The target, an HTH-type transcriptional regulator, had the sequence: MELKPARKKFIQTWGALGSQWGINKTMAQIHALLMVSHEPISMEDIMEELHISRGNASMNLRALMDWGIVYKEYKAGERREFFTAEKDLDELAVKISRERSRREIKPALKVLKEVSVVEGDSAEEKHFSEQTKKLYDFVLKADNVLDRITEYKDNWLTQLMIKFIK

The starting design, an 84-residue minibinder, had the sequence: SDDEEKEKKFEEAKVEMLEIAEKYDASSPPSEIAKAGKKLLQDARDAGLSEDDVEEIMVKFLSILYIFYLSLSQFLAVFKLLTQ

In silico complex, binder last:
């Protein structure tokens, strides 16, 4: 497959995958473009490649930088801003997992902890408190398992991610 | 050597994870993904890996599922079935 059609297919495929992480399609496509670019690219080049407005590109680049998976770069002698993606796929996996936990799991844990403290001793009140505490412990266990991904940083996740992209 | 044999067993687990990733996706029932995960962990035990090593394989398997394949609710369903 020639490079141009392969790059376009990758960007479209990665865009669909990003939706599973809870990021919008444009955000995922910008990330994909930066991941396969061997040099930092400017906002103007991103806008041209993806056919998006400056406002759309700027908003999504800020979001990607907030996730910690895209970096801003300044080139000597250039007034334009340039952007790159995290190229270490093990580090990328850690950052995606942590951000998904922060956005999805941590709020659930906070709510479960709050509602599990119920005043009263009726059977209904005790059941609700016990069930929500069980749910809290279960979700916390799952979150702790995901946090342990940092203990096993090796080339293993990178090899699995590479096979996924193909 | 013991280190060499252990590395070979982890490489076999990695191959099995790749096969699971090719066969299943977000549309697959959590019970089928969990069944495949249980087989992965049992195969590691049968190969002689310690429970600590089996747990490492479990962590990697669940992390890949959450990152690439599953919503939070699907992930929690697989996690429940796999750990119970």
């Amino acid at each position: 497959m020639e490079l141009k059609p392969a790059r376009k297919k990758f960007i479209q495929t990665w865009g669909a995958l990003g939706s599973q992480w809870g990021i919008n399609k444009t955000m995922a496509q910008i990330h994909a473009l930066l991941m396969v670019s061997h040099e930092p690219i400017s906002m103007e080049d991103i806008m041209e490649e993806l056919h998006i407005s400056r406002g759309n590109a700027s908003m999504n680049l800020r979001a990607l930088m907030d996730w910690g998976i895209v970096y801003k770069e300044y080139k000597a002698g250039e007034r334009r801003e340039f952007f790159t993606a995290e190229k270490d796929l093990d580090e990328l996996a850690v950052k995606i997992s942590r951000e998904r936990s922060r956005r999805e799991i941590k709020p659930a844990l906070k709510v479960l902890k709050e509602v599990s403290v119920v005043e009263g001793d009726s059977a209904e009140e005790k059941h609700f408190s016990e069930q929500t505490k069980k749910l809290y412990d279960f979700v916390l266990k799952a979150d702790n398992v995901l946090d342990r991904i940092t203990e096993y940083k090796d080339n293993w996740l990178t090899q699995l991610m590479i096979k996924f992209i193909k | 050597s013991d280190d060499e044999e252990k590395e070979k067993k982890f490489e076999e687990a990695k191959v099995e994870m790749l096969e699971i990733a090719e066969k299943y996706d977000a549309s697959s029932p959590p019970s089928e993904i969990a069944k495949a995960g249980k087989k992965l962990l049992q195969d590691a035990r049968d190969a002689g890996l310690s429970e600590d090593d089996v747990e490492e394989i479990m962590v990697k398997f669940l992390s890949i599922l959450y990152i690439f394949y599953l919503s939070l609710s699907q992930f929690l369903a697989v996690f429940k079935l796999l750990t119970q």

The site on the target was largely helical. Nonpolar side chains, including I105, F138, V145, L146, I149, W156, L160 and F164, lay among charged ones such as R100, E104, R148 and K163, with Y152 on a loop. The binder faced this surface with helices 1, 3 and 4. All structures and outcomes described here were computed, and none was confirmed by experiment.

Engineered into the starting design, E55D was predicted to preserve binding to the target. The binder's E55, in helix 3, had rested against target R148 and formed a salt bridge with it. The shorter aspartate kept the bridge but gave up the packing, which suggested that this packing contributed little. The change was not kept.

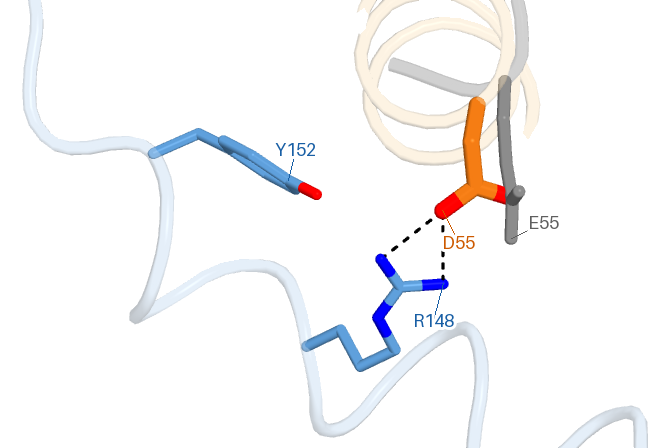
E55D near target R148 and Y152, with the old side chain in gray, the new one in orange and the target's residues in blue. Here and below, any dashes link polar atoms that lie close in one sampled model; only those that persist from model to model count as bonds in the text.

Y66Q with F79W was expected to weaken the complex greatly. In helix 3, the binder's Y66 had lain against target R100, I105 and L146 and hydrogen-bonded to E104, while its F79, in helix 4, had covered target F138, K141, A142 and V145. The mutant could not be placed reliably on the target. Losing one ring or enlarging the other might have spoiled the fit, and both changes were dropped.

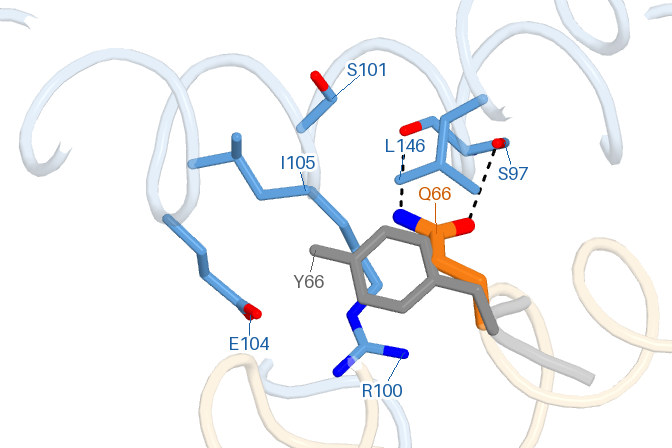
Y66Q among target R100, E104, I105 and L146.

Relative to the starting design, F79L with T83S seemed in the model to disfavor complex formation. The binder's T83, in helix 4, had made no lasting contact, so the likelier cause was the loss of the ring that spanned four target residues. The mutant's position was too uncertain to check this, and neither change was kept.

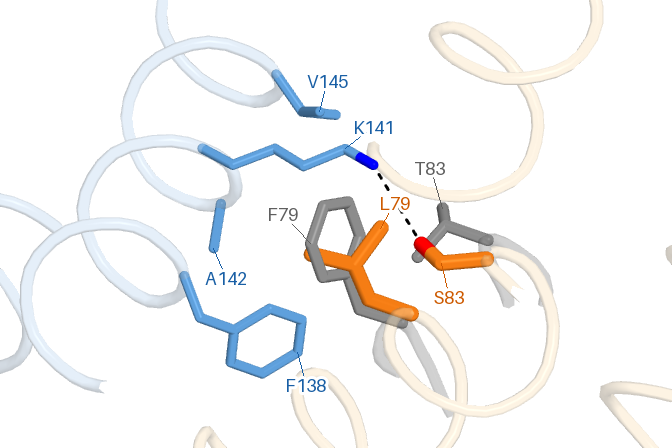
F79L and T83S with target F138, K141, A142 and V145.

According to the structural model, L62V with L70Y left binding unaffected. In helix 3, valine touched target V145 as leucine had. In the binder's adjoining loop, Y70 reached target L17 and Q20, but the backbone hydrogen bond from this position to target R100 disappeared. Gains and losses may have balanced, and the starting design was retained.

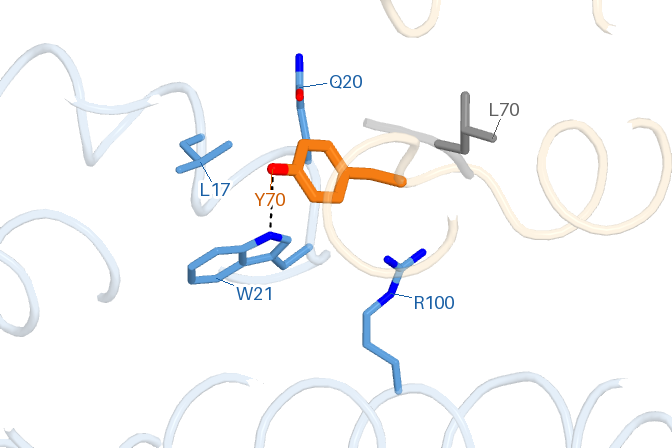
L70Y near target L17, Q20, W21 and R100.

Built into the starting design, K60L and I67T together preserved the predicted binding. Both lay in helix 3. Leucine kept the lysine's packing against target Y152 and W156 but lost its salt bridge to target D154. Threonine stayed against target A93 and S97 and added I96, while a backbone hydrogen bond to target W21 was lost. The pair was not carried forward.

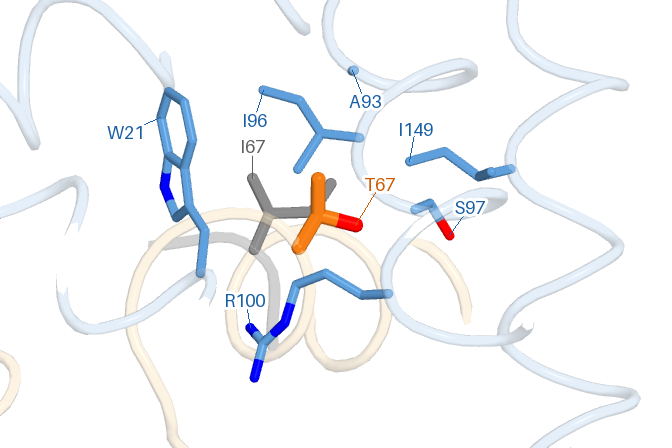
I67T beside target W21, A93, I96 and S97.

Y66L with F75Y was expected to weaken the complex. Leucine could not supply the tyrosine's hydrogen bond to target E104, and F75Y added a polar hydroxyl to a helix 4 ring that had rested on nonpolar target L146. Either could have been costly, but no dependable arrangement of the complex emerged to separate them. Both changes were discarded.

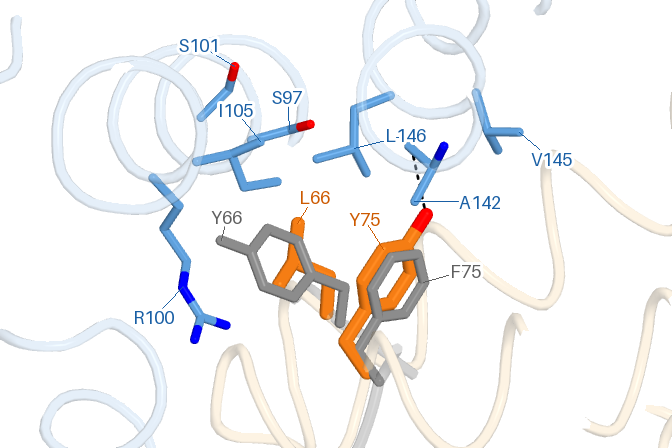
Y66L and F75Y with target R100, I105, A142 and L146.

Compared with the starting design, L76M seemed to leave modelled complex formation unaffected. The binder's L76, in helix 4, had touched only target F138, whereas the longer methionine also reached V139 and A142. The wider contact brought no evident benefit, perhaps because ordering a flexible side chain has a cost, and leucine stayed.

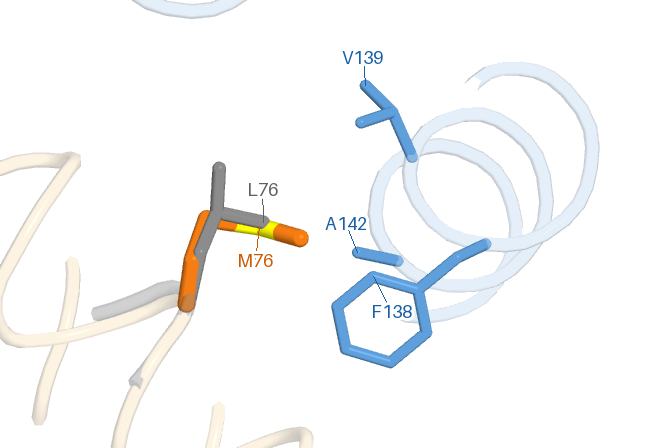
L76M beside target F138, V139 and A142.

According to the model, L72D with F75L decreased binding sharply. In helix 4, the binder's L72 had lain against target E104 and I105, and its F75 against target L146. Aspartate would bring a negative charge close to a glutamate and a nonpolar side chain, while leucine would offer less surface than the ring. These remained inferences, since the mutant had no trustworthy placement, and the pair was dropped.

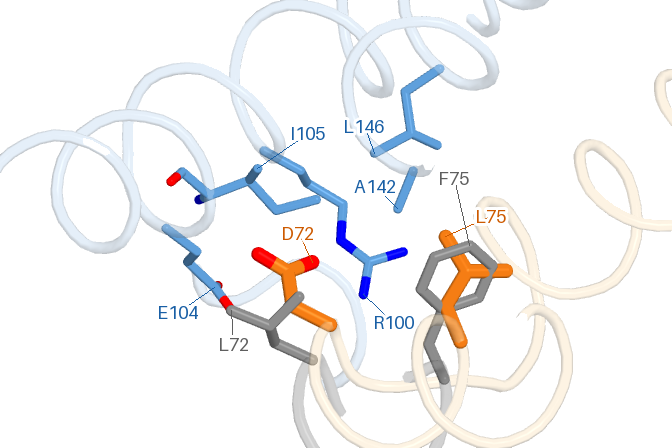
L72D and F75L near target E104, I105, A142 and L146.

Introduced into the starting design, K60Y and K80G were predicted to preserve binding. Tyrosine kept the contacts with target Y152 and W156, and traded the salt bridge to D154 for packing on I149 and a hydrogen bond to the backbone of Y152. In helix 4, glycine gave up most of the lysine's contact with target F138. The effects may have been small or may have cancelled, and neither change was adopted.

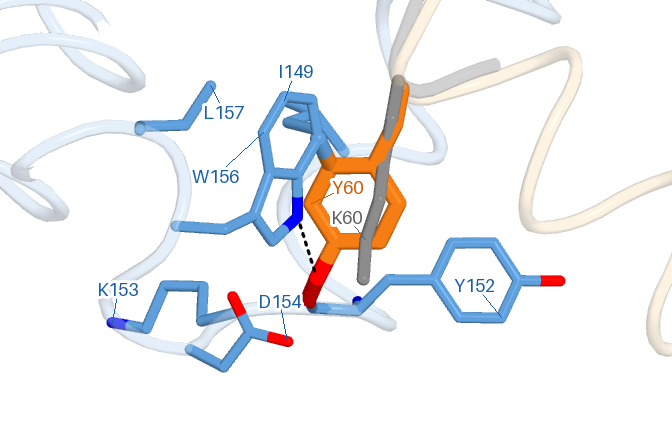
K60Y among target I149, Y152, D154 and W156.

S63F was expected to strengthen the complex. The binder's small, polar S63, in helix 3, had touched only target I149. Phenylalanine kept that contact and extended to target A93, V94, S97, L146 and W156. The ring apparently filled a mostly nonpolar space that serine had left open, which outweighed nearby losses such as the contact between binder L62 and target V145. This mutant became the best design so far.

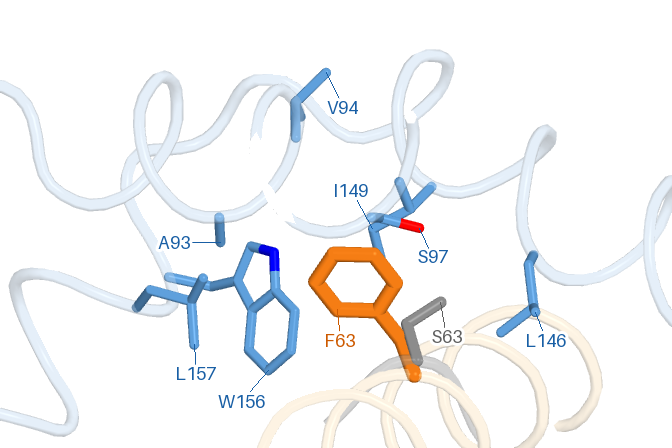
S63F among target A93, V94, S97, L146, I149 and W156.

Relative to the best design so far, K60M with L70D seemed to disfavor formation of the modelled complex. Methionine retained target W156 but lost Y152 and the salt bridge to D154. In the loop, aspartate exchanged a backbone hydrogen bond to target R100 for a salt bridge, yet also sat near the like charge of target E104, which lost its hydrogen bond to binder Y66. Since earlier mutants had tolerated changes at position 60, the new acid was a plausible but unproven cause. Neither change was kept.

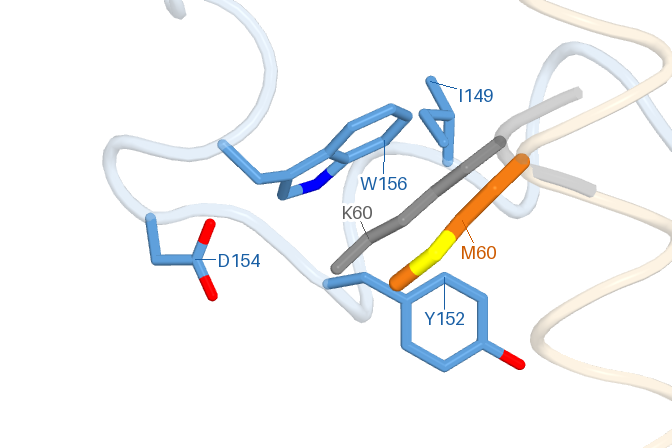
K60M near target I149, Y152, D154 and W156.

According to the structural model, E22M with I67T increased binding greatly. The binder's E22, in helix 1, had only grazed target F164, whereas methionine settled against the ring, a suitable partner for a nonpolar chain. Threonine lost the backbone hydrogen bond to target W21 but added A93 to its contacts with target I96 and S97. Elsewhere, binder V15 reached target L160 and binder F63 reached target V94. I67T had earlier been part of a neutral pair, which hinted at a role for methionine, but that design had lacked F63 and the credit could not be divided. Both changes were carried forward.

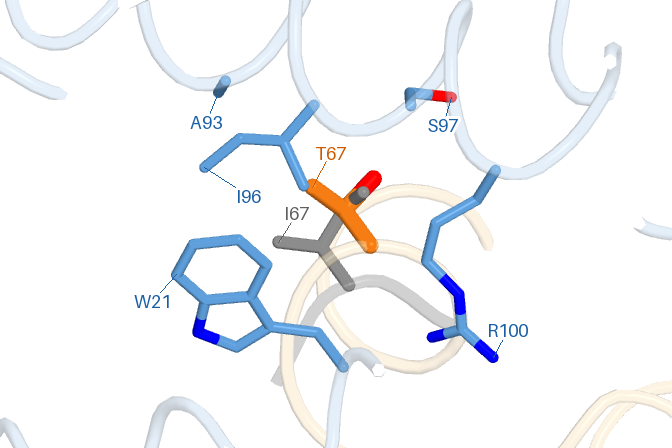
I67T with target W21, A93, I96, S97 and R100.

Engineered into the best design so far, K14Q and E19R tightened the predicted binding. Both lay in helix 1. Glutamine kept target L160 but lost the lysine's contact with W156 and salt bridge to D154, and arginine, like the glutamate before it, scarcely reached target F164. These contacts did not explain the gain. A small repositioning may have helped, since binder V15 now met target F164, binder I64 met target W156, and binder E56 no longer lay near the like charge of target D154. Both changes were kept.

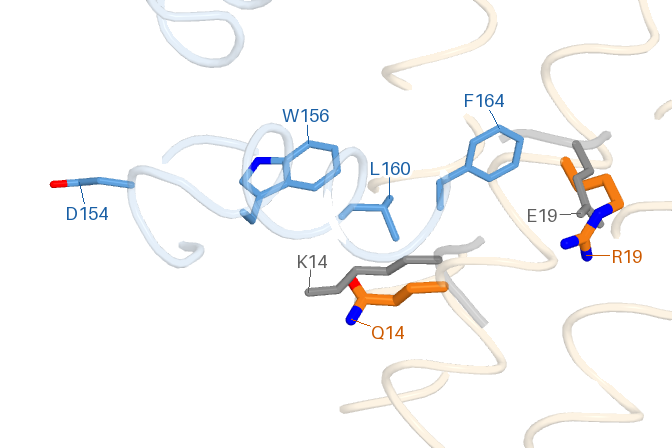
K14Q and E19R with target D154, W156, L160 and F164.

E56Y with F79E was expected to weaken the complex. In helix 3, tyrosine rested on target Y152 as glutamate had, although binder V59 and K60 lost touch with that residue. Glutamate at position 79 retained only target A142, giving up F138, K141 and V145. Placing a charge on this largely nonpolar patch probably contributed to the loss, and the pair was discarded.

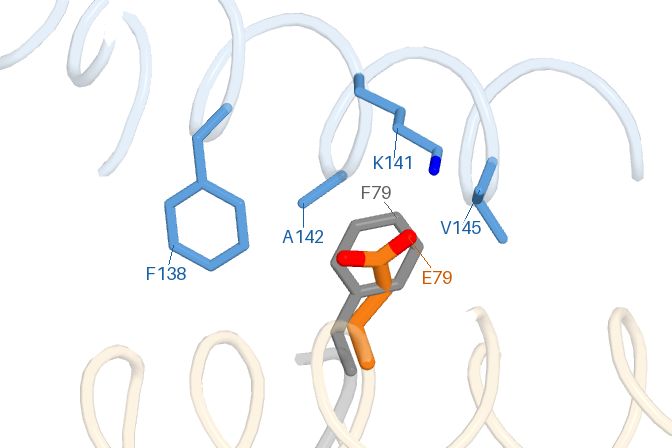
F79E beside target F138, K141, A142 and V145.

Relative to the best design so far, V15A seemed in the model to leave complex formation unaffected. The binder's V15, in helix 1, had leaned on target K163 and F164, whereas alanine only brushed target L160 and F164. The valine's contacts therefore appeared dispensable, but with nothing gained the change was not adopted.

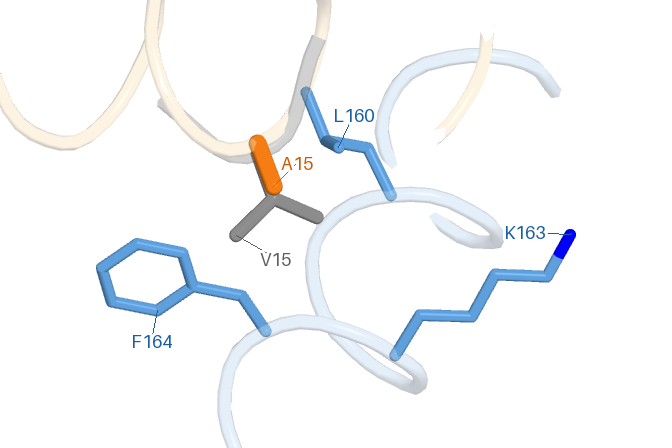
V15A near target L160, K163 and F164.

According to the model, E11Y with K60L decreased binding greatly. In helix 1, tyrosine replaced the salt bridge between binder E11 and target K163 with packing on target L160 and K163. Leucine kept target Y152 and W156 and added I149, while binder F63 lost target V94. K60L had been tolerated in an earlier pair, so the lost salt bridge may have mattered more, although leucine might also have disturbed F63, which that earlier mutant lacked. Both changes were dropped.

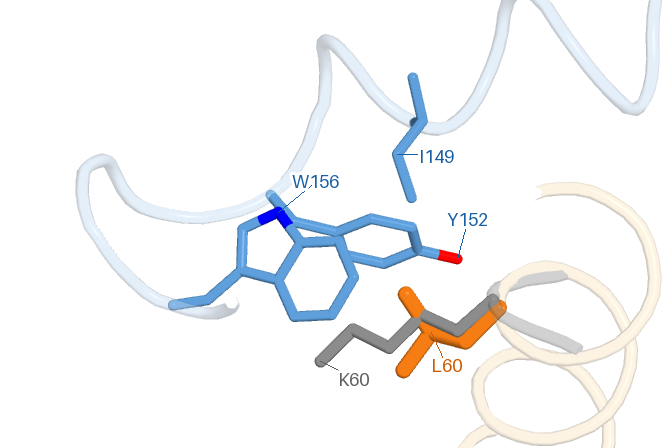
K60L among target I149, Y152 and W156.

The best design overall carried K14Q, E19R, E22M, S63F and I67T, and was predicted to bind far better than the start, in a confidently modelled complex. Its sequence was: SDDEEKEKKFEEAQVEMLRIAMKYDASSPPSEIAKAGKKLLQDARDAGLSEDDVEEIMVKFLFILYTFYLSLSQFLAVFKLLTQ

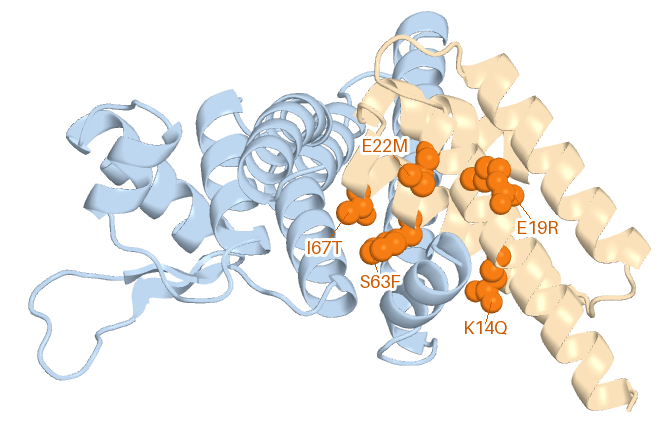
The whole final complex, with the target in pale blue, the binder in pale orange and the side chains that differ from the start as orange spheres.

The predictions favored a binder that covered the target's nonpolar surface with aromatic and other nonpolar side chains. The clearest case was phenylalanine at binder position 63, reaching from target A93 to I149 and W156, the only change shown to help on its own. Paired changes supported keeping tyrosine at 66 against target R100, E104 and I105, and keeping L72, F75 and F79 along helix 4. They also favored methionine at 22, on target F164, together with threonine at 67, and glutamine at 14 together with arginine at 19. Glutamate at 11, opposite target K163, seemed worth retaining.

Binder positions 15, 55 and 76 each tolerated a conservative change, while position 60 gave mixed results. The predictions argued against acidic side chains at 70 and 72, near target E104, and against replacing the rings at 66, 75 and 79, although each of these warnings came from double mutants. At position 79, mutants with a larger, a smaller or a charged side chain all fared worse, so phenylalanine remained the favored choice.